Reading the interface between a nanobody and a MarR-family regulator

The target is a MarR-family DNA-binding transcriptional regulator from Bacteroidota: MKSNEFTIDYHLRSTWLAVQKMFNEQAAQFNSTMVMGFTLLSIDPKSGTPSTSLGPKMGIEPTSLSRTLKNLEERGLIARKPNPEDGRSVLIILTDEGLKMRDVSKQVVLKFNEAINEKITAEEMSIFLKVIQKVNSITSDKKLFNKNKEPQF

The starting binder is a nanobody (VHH): QVQLQESGGGLVQPGGSLRLSCAASGFVLFSYETSWVRQAPGEGREWVSSIEIISGRTFYAKSVKGRFTIARDNVKNTLYLLMDSLKSDDTAVYYCAKGHPRLGGELTSWGQGTQVTVSS

This is the structural model for those sequences.
């Protein structure tokens, strides 16, 4: 990194890539990936979760949700059942092995966040979250790149 | 040190609403699973609601489901319990705590509690 460079997008990408690398290294010990682990964590351990609900709740790099679910099913970690409340989707449920892997994935995430809590104060986290919320609102601003509304690029 | 402080209780008529708050100091609330419990006079503590750390999924006791809503504001480092359609049976001291007993966790780090009284 050059000493005279500072952009928010550079720092967000660099930090996320480091977090992603860390989670994938931990997941590899269980022949898994970060994406598989987060998918398992997004499934309700008692009642399952409709497949149509999983996509919007996962904040991970775009991979086909269908491909991830297929891999999890082939490994015996999930099963698909008809969704009695919505015929447009299937209900994704955890198998016994899926529950065990979900618990492993949960402990990895919790351990990381415990380390964060040891190094980052509540005040620092509050400021960070306010900054992230503002960045998110800027990315959702349809006017930011509207040619008819000036700004120019 | 590490403290949880409940507020927002009070006297309300049946059918009324209240919002309870639980402010955390000395730690990041978002890093822990959190719960509301209550204790009526002469009774043991009753679990009311929990929120799961990773998924944000909410859980409710049968007696409050559909009437109460648990929420958190990570920026303010605060947990909330929004209580609607209050009944006399909801009269209790309400506490927040770290843990999620529906997922096998023990409750720790209790606050001092806030009194809710539902009386006609």

The site is mostly helical, taking in target residues F38 to S42 and a long stretch from R102 to Q133, along with the loop of D44, P45 and K46. Residues are numbered sequentially along each chain, without an antibody scheme. None of these binders has been made or tested, and all structures and binding effects are computed. Each round is compared with the baseline, the best design up to that point.

Problem: Round 1 makes the mutation R57S in the nanobody's CDR2. What happens when a long, positive side chain becomes small and neutral?

Solution: Predicted binding is stronger, and R57S enters the baseline. The arginine packs against target D44 and forms a salt bridge with it, but also lies near the positive target R102. Serine hydrogen-bonds to D44 instead. Relief from the repulsion probably outweighs the lost salt bridge.

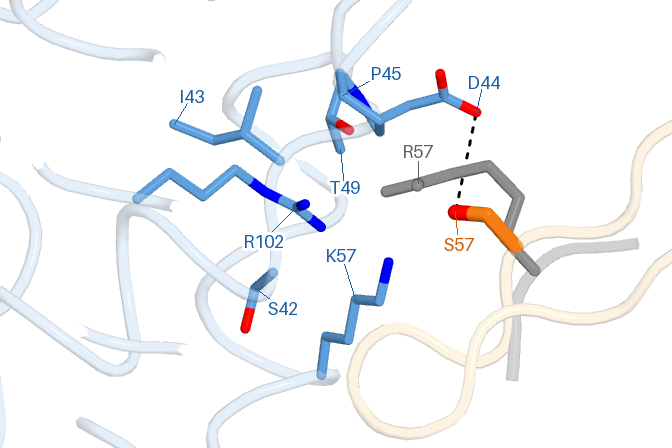
R57S beside target D44, P45 and R102, with the old side chain in gray, the new one in orange and target residues in blue. In every panel, a dashed line is a polar contact in that particular model; some don't hold up in repeat predictions, and the text doesn't count them.

Problem: Round 2 tries I54D in CDR2. How does a carboxylate fare in place of isoleucine?

Solution: The variant scores far below the baseline and is dropped. Binder I54 rests against target L41 and V109, whereas the aspartate variant cannot be placed reliably on the target. A charge would likely have to shed water here, with no compensation from these nonpolar neighbors.

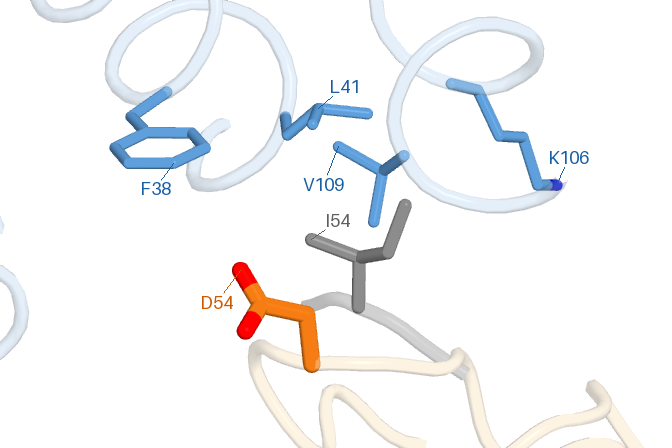
I54D with target F38, L41, K106 and V109.

Problem: Round 3 introduces E33M in CDR1. What follows from exchanging an acid for a neutral chain of similar length?

Solution: Predicted binding is sharply reduced, so E33 stays. The glutamate forms a salt bridge with target K106, and with methionine no convincing bound arrangement emerges. Since the two have similar reach, the missing charge is the likely cause.

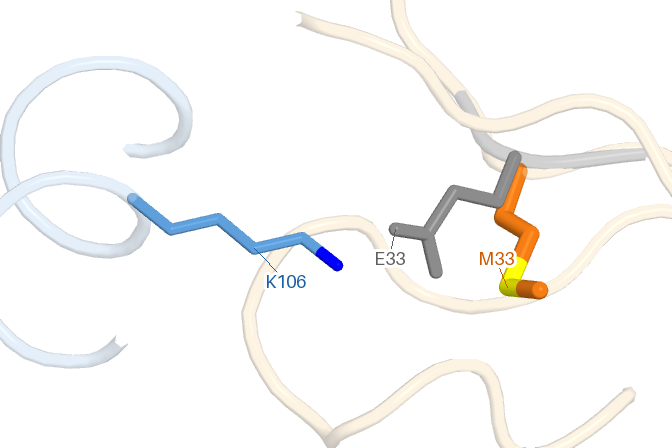
E33M overlaid on the earlier design's pose, beside target K106.

Problem: Round 4 makes V28I in CDR1. What does one extra carbon do?

Solution: It improves predicted binding, and V28I is carried forward. Both residues hydrogen-bond through their backbone to target N117 and touch N117 and M125, but isoleucine also reaches target A122. It appears to fill this largely nonpolar patch more completely.

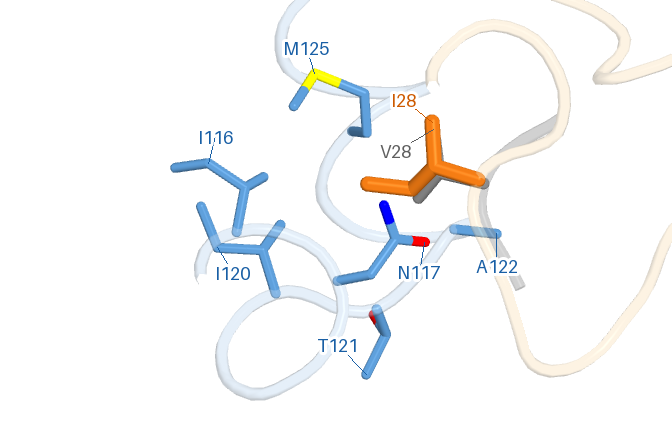
V28I among target N117, I120, A122 and M125.

Problem: Round 5 applies I54D again, now with I28 in the binder. How does it fare in this background?

Solution: Predicted binding is again much weaker, and I54 remains. Its packing against target L41 and V109 gives way to a complex too uncertain to interpret. A better fit in CDR1 apparently cannot offset a charge at this CDR2 position.

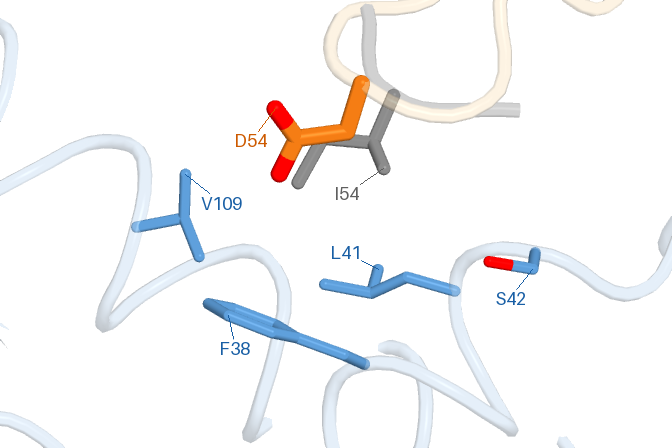
I54D with target F38, L41, S42 and V109.

Problem: Round 6 tests I28Q in CDR1. How does a polar amide compare with isoleucine?

Solution: It scores far below the baseline and is set aside. Isoleucine lies against target N117, A122 and M125, while the glutamine variant has no trustworthy pose. The backbone could in principle still bond to N117, which points to the side chain's polarity or shape as the trouble.

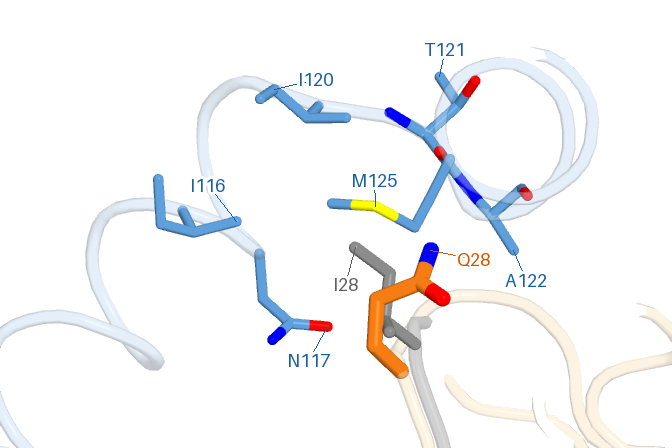
I28Q overlaid on the earlier design's pose, near target N117, A122 and M125.

Problem: Round 7 makes I54V in CDR2. What does removing one carbon do?

Solution: Predicted binding is improved, and V54 joins the baseline. Valine keeps the contacts with target L41 and V109 and adds F38. Elsewhere, binder I28 now touches target I120, and binder I53 touches target K106. The smaller side chain may let the nanobody settle more closely against the helices.

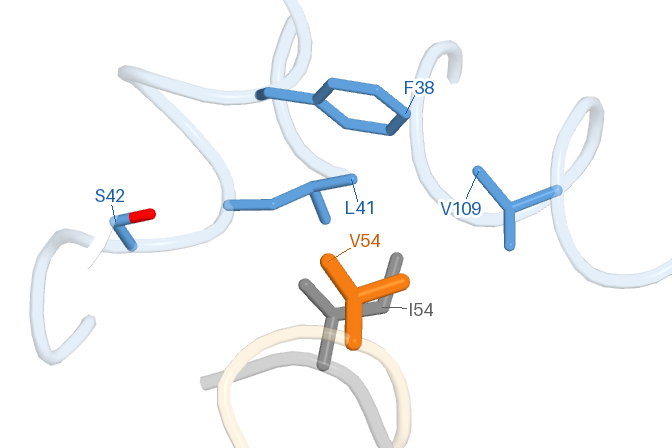
I54V with target F38, L41, S42 and V109.

Problem: Round 8 introduces E52Q in CDR2. What happens when an acid becomes its amide?

Solution: Much weaker binding is predicted, so E52 is retained. In the baseline it forms salt bridges with both target R102 and K106, and the variant finds no dependable placement. Glutamine has nearly the same shape and can still form hydrogen bonds, so the charge itself seems to matter.

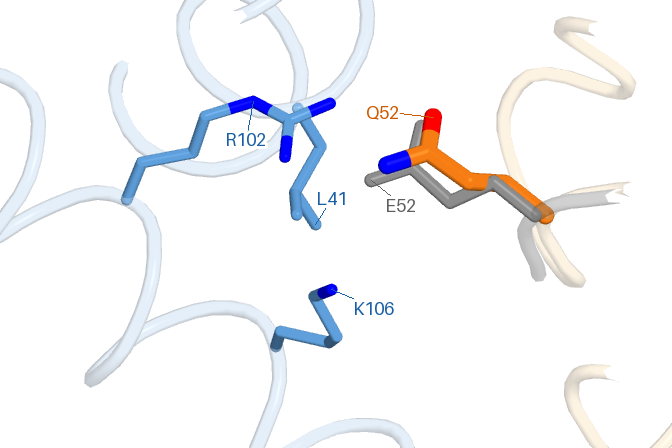
E52Q overlaid on the earlier design's pose, with target L41, R102 and K106.

Problem: Round 9 tries F59V in CDR2. How does a small branched side chain compare with an aromatic ring?

Solution: The variant scores far below the baseline, which keeps F59. The ring lies against target D44 and P45, whereas valine makes no lasting contact. Binder I53 also loses target K106, and binder L103 loses target P45. Valine is probably too short to reach the target loop, and the ring may help position other contacts.

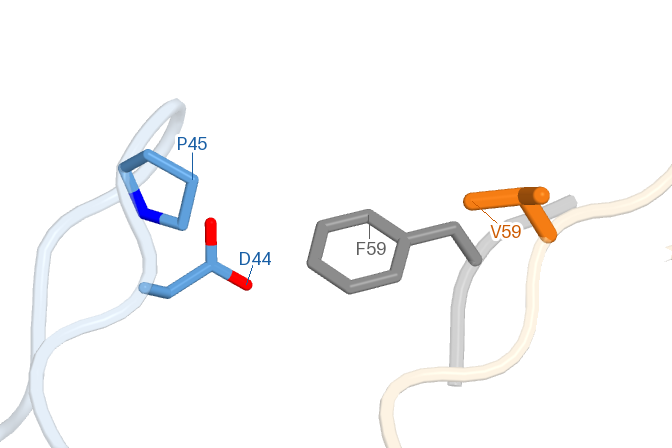
F59V beside target D44 and P45.

Problem: Round 10 makes I28M in CDR1. What is the effect of a nonpolar side chain that is longer and unbranched?

Solution: Predicted binding is greatly reduced, and I28 stays. Methionine still touches target N117, A122 and M125, but loses I120, T121 and the backbone hydrogen bond to N117. Binder S31 parts from target N113 and binder Y32 no longer packs against N117, although binder S55 gains a hydrogen bond to target R102. Being nonpolar seems insufficient here, and isoleucine's compact shape may help seat CDR1.

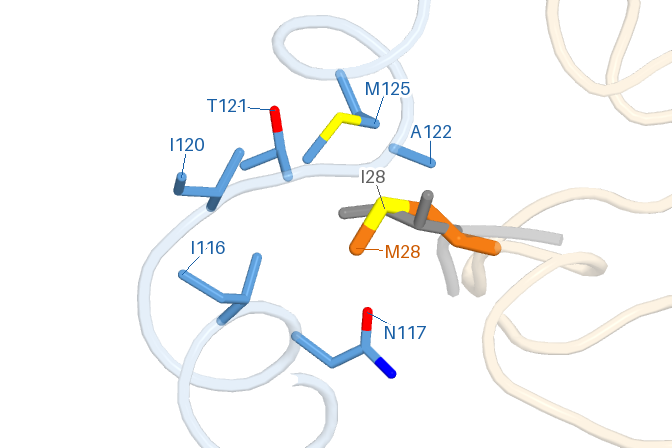
I28M among target N117, I120, T121, A122 and M125.

Problem: Round 11 tests I28T in CDR1. How does a branched side chain bearing a hydroxyl fare?

Solution: It scores far below isoleucine and is not kept. Threonine hydrogen-bonds to target N117 and touches A122 and M125, but the packing against N117, I120 and T121 disappears. Binder F59 also loses target D44. Together with the other variants at position 28, this suggests that size, branching and nonpolar character all count.

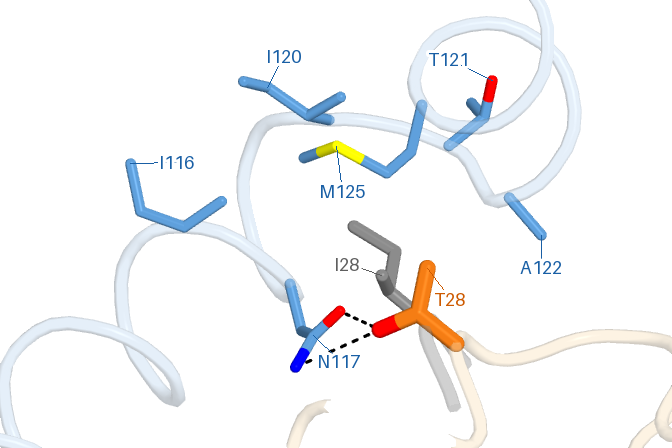
I28T among target N117, I120, T121, A122 and M125.

Problem: Round 12 introduces V54F in CDR2. What does a large aromatic side chain do here?

Solution: Predicted binding is far weaker, leaving V54 in place. Valine nestles against target F38, L41 and V109, while the phenylalanine variant yields no credible complex. The ring suits those neighbors chemically, so lack of room is a plausible explanation, consistent with valine scoring above isoleucine.

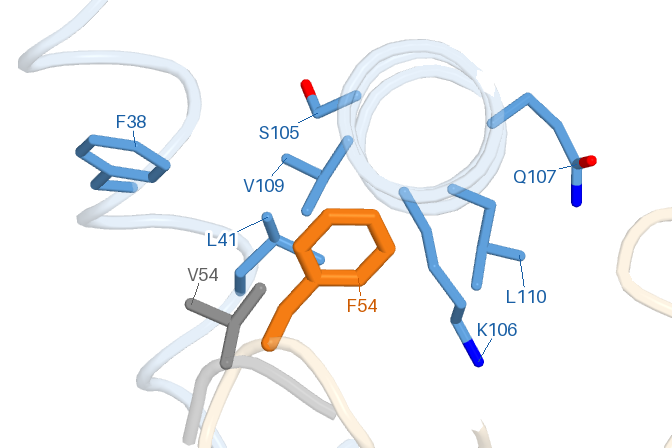
V54F overlaid on the earlier design's pose, with target F38, L41, K106, V109 and L110.

Problem: Round 13 makes L103V in CDR3. What comes of shortening this nonpolar side chain?

Solution: The mutation greatly reduces predicted binding and is discarded. Leucine touches target P45, and with valine the nanobody's position becomes uncertain. Shorter reach may contribute, but that contact alone does not explain so large an effect.

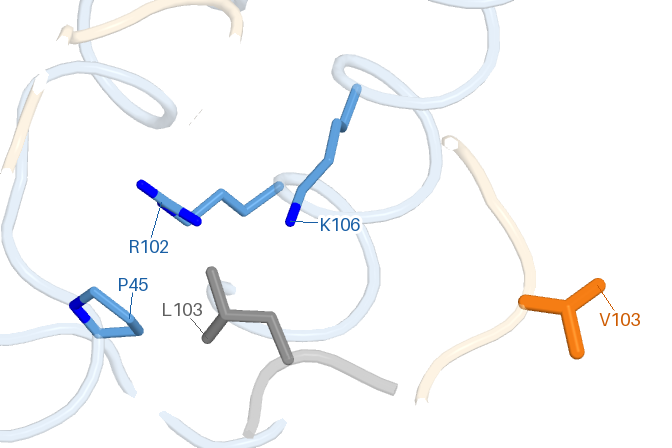
L103V overlaid on the earlier design's pose, near target P45, R102 and K106.

Problem: Round 14 combines S31I and E33D in CDR1. How do a larger nonpolar residue and a shorter acid fare together?

Solution: The pair scores above the baseline, and both mutations are adopted. Binder S31 hydrogen-bonds to target N113 and N117 and packs against N113; isoleucine gives up those bonds and packs against both. Binder D33 keeps the salt bridge to target K106 without glutamate's additional packing, and binder V54 loses target V109. Broader packing at position 31 or a less flexible acid at 33 could help, but neither mutation is tried alone, so the credit cannot be assigned.

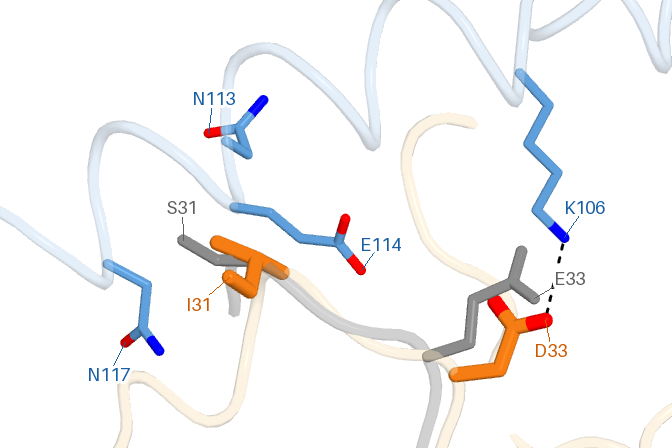
S31I and E33D with target K106, N113, E114 and N117.

Problem: Round 15 pairs I53Y with V54G in CDR2. What happens when one residue grows and its neighbor shrinks?

Solution: Predicted binding is weaker, and neither mutation is kept. Tyrosine retains isoleucine's contacts with target K106 and L110 and adds V109, but glycine loses valine's hold on target L41. Binder S55 loses its packing against target S42 and its backbone hydrogen bond to target K57. Binder Y32 gains a hydrogen bond to target N117, while the binder's own R102 approaches the like-charged target K46. The lost contacts and added repulsion may outweigh the gains, though the two mutations' effects cannot be separated.

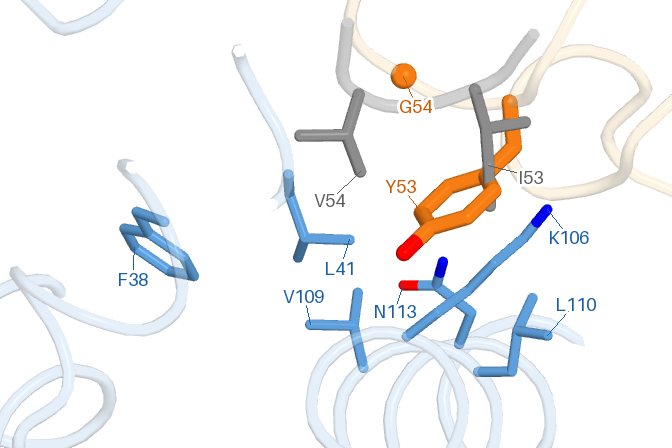
I53Y and V54G with target F38, L41, K106, V109 and L110.

The best design overall comes from round 14 and carries V28I, S31I, E33D, I54V and R57S: QVQLQESGGGLVQPGGSLRLSCAASGFILFIYDTSWVRQAPGEGREWVSSIEIVSGSTFYAKSVKGRFTIARDNVKNTLYLLMDSLKSDDTAVYYCAKGHPRLGGELTSWGQGTQVTVSS

Its predicted binding is far stronger than that of the starting nanobody, and its interface is modelled with moderate confidence.

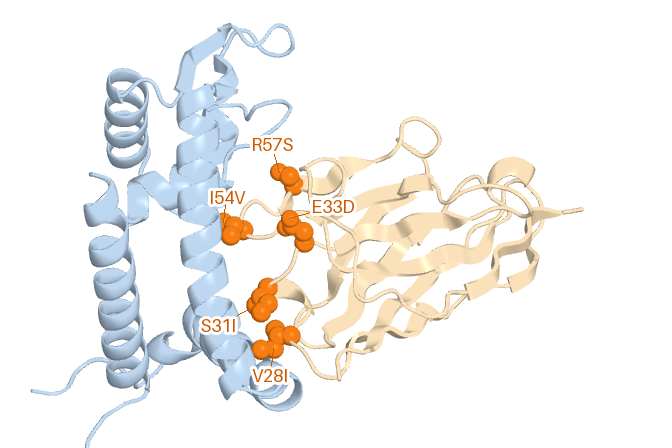
The whole final complex, with the target in pale blue, the binder in pale orange and side chains that differ from the start as orange spheres.

Against this target, the predictions favor acids at binder positions 33 and 52, both pairing with target K106 and the latter also with target R102. The neutral replacements tried at these positions fare much worse. Nearby, at binder position 57, serine is preferred to arginine beside target D44.

The predictions also favor nonpolar side chains of particular sizes. Binder position 28 does best with isoleucine against target A122 and M125, with its backbone bonded to N117. Position 54 does best with valine against target L41, and binder F59 and L103 cover the target loop around P45. Binder I31, against target N113 and N117, is supported only in combination with D33. Binder F30, I53, S55 and framework V75 also touch the target, but none is varied on its own.

The choices to avoid, by these predictions, are glutamine, methionine or threonine at binder position 28, aspartate or phenylalanine at 54, loss of the negative charge at 33 or 52, and shortening 59 or 103 to valine.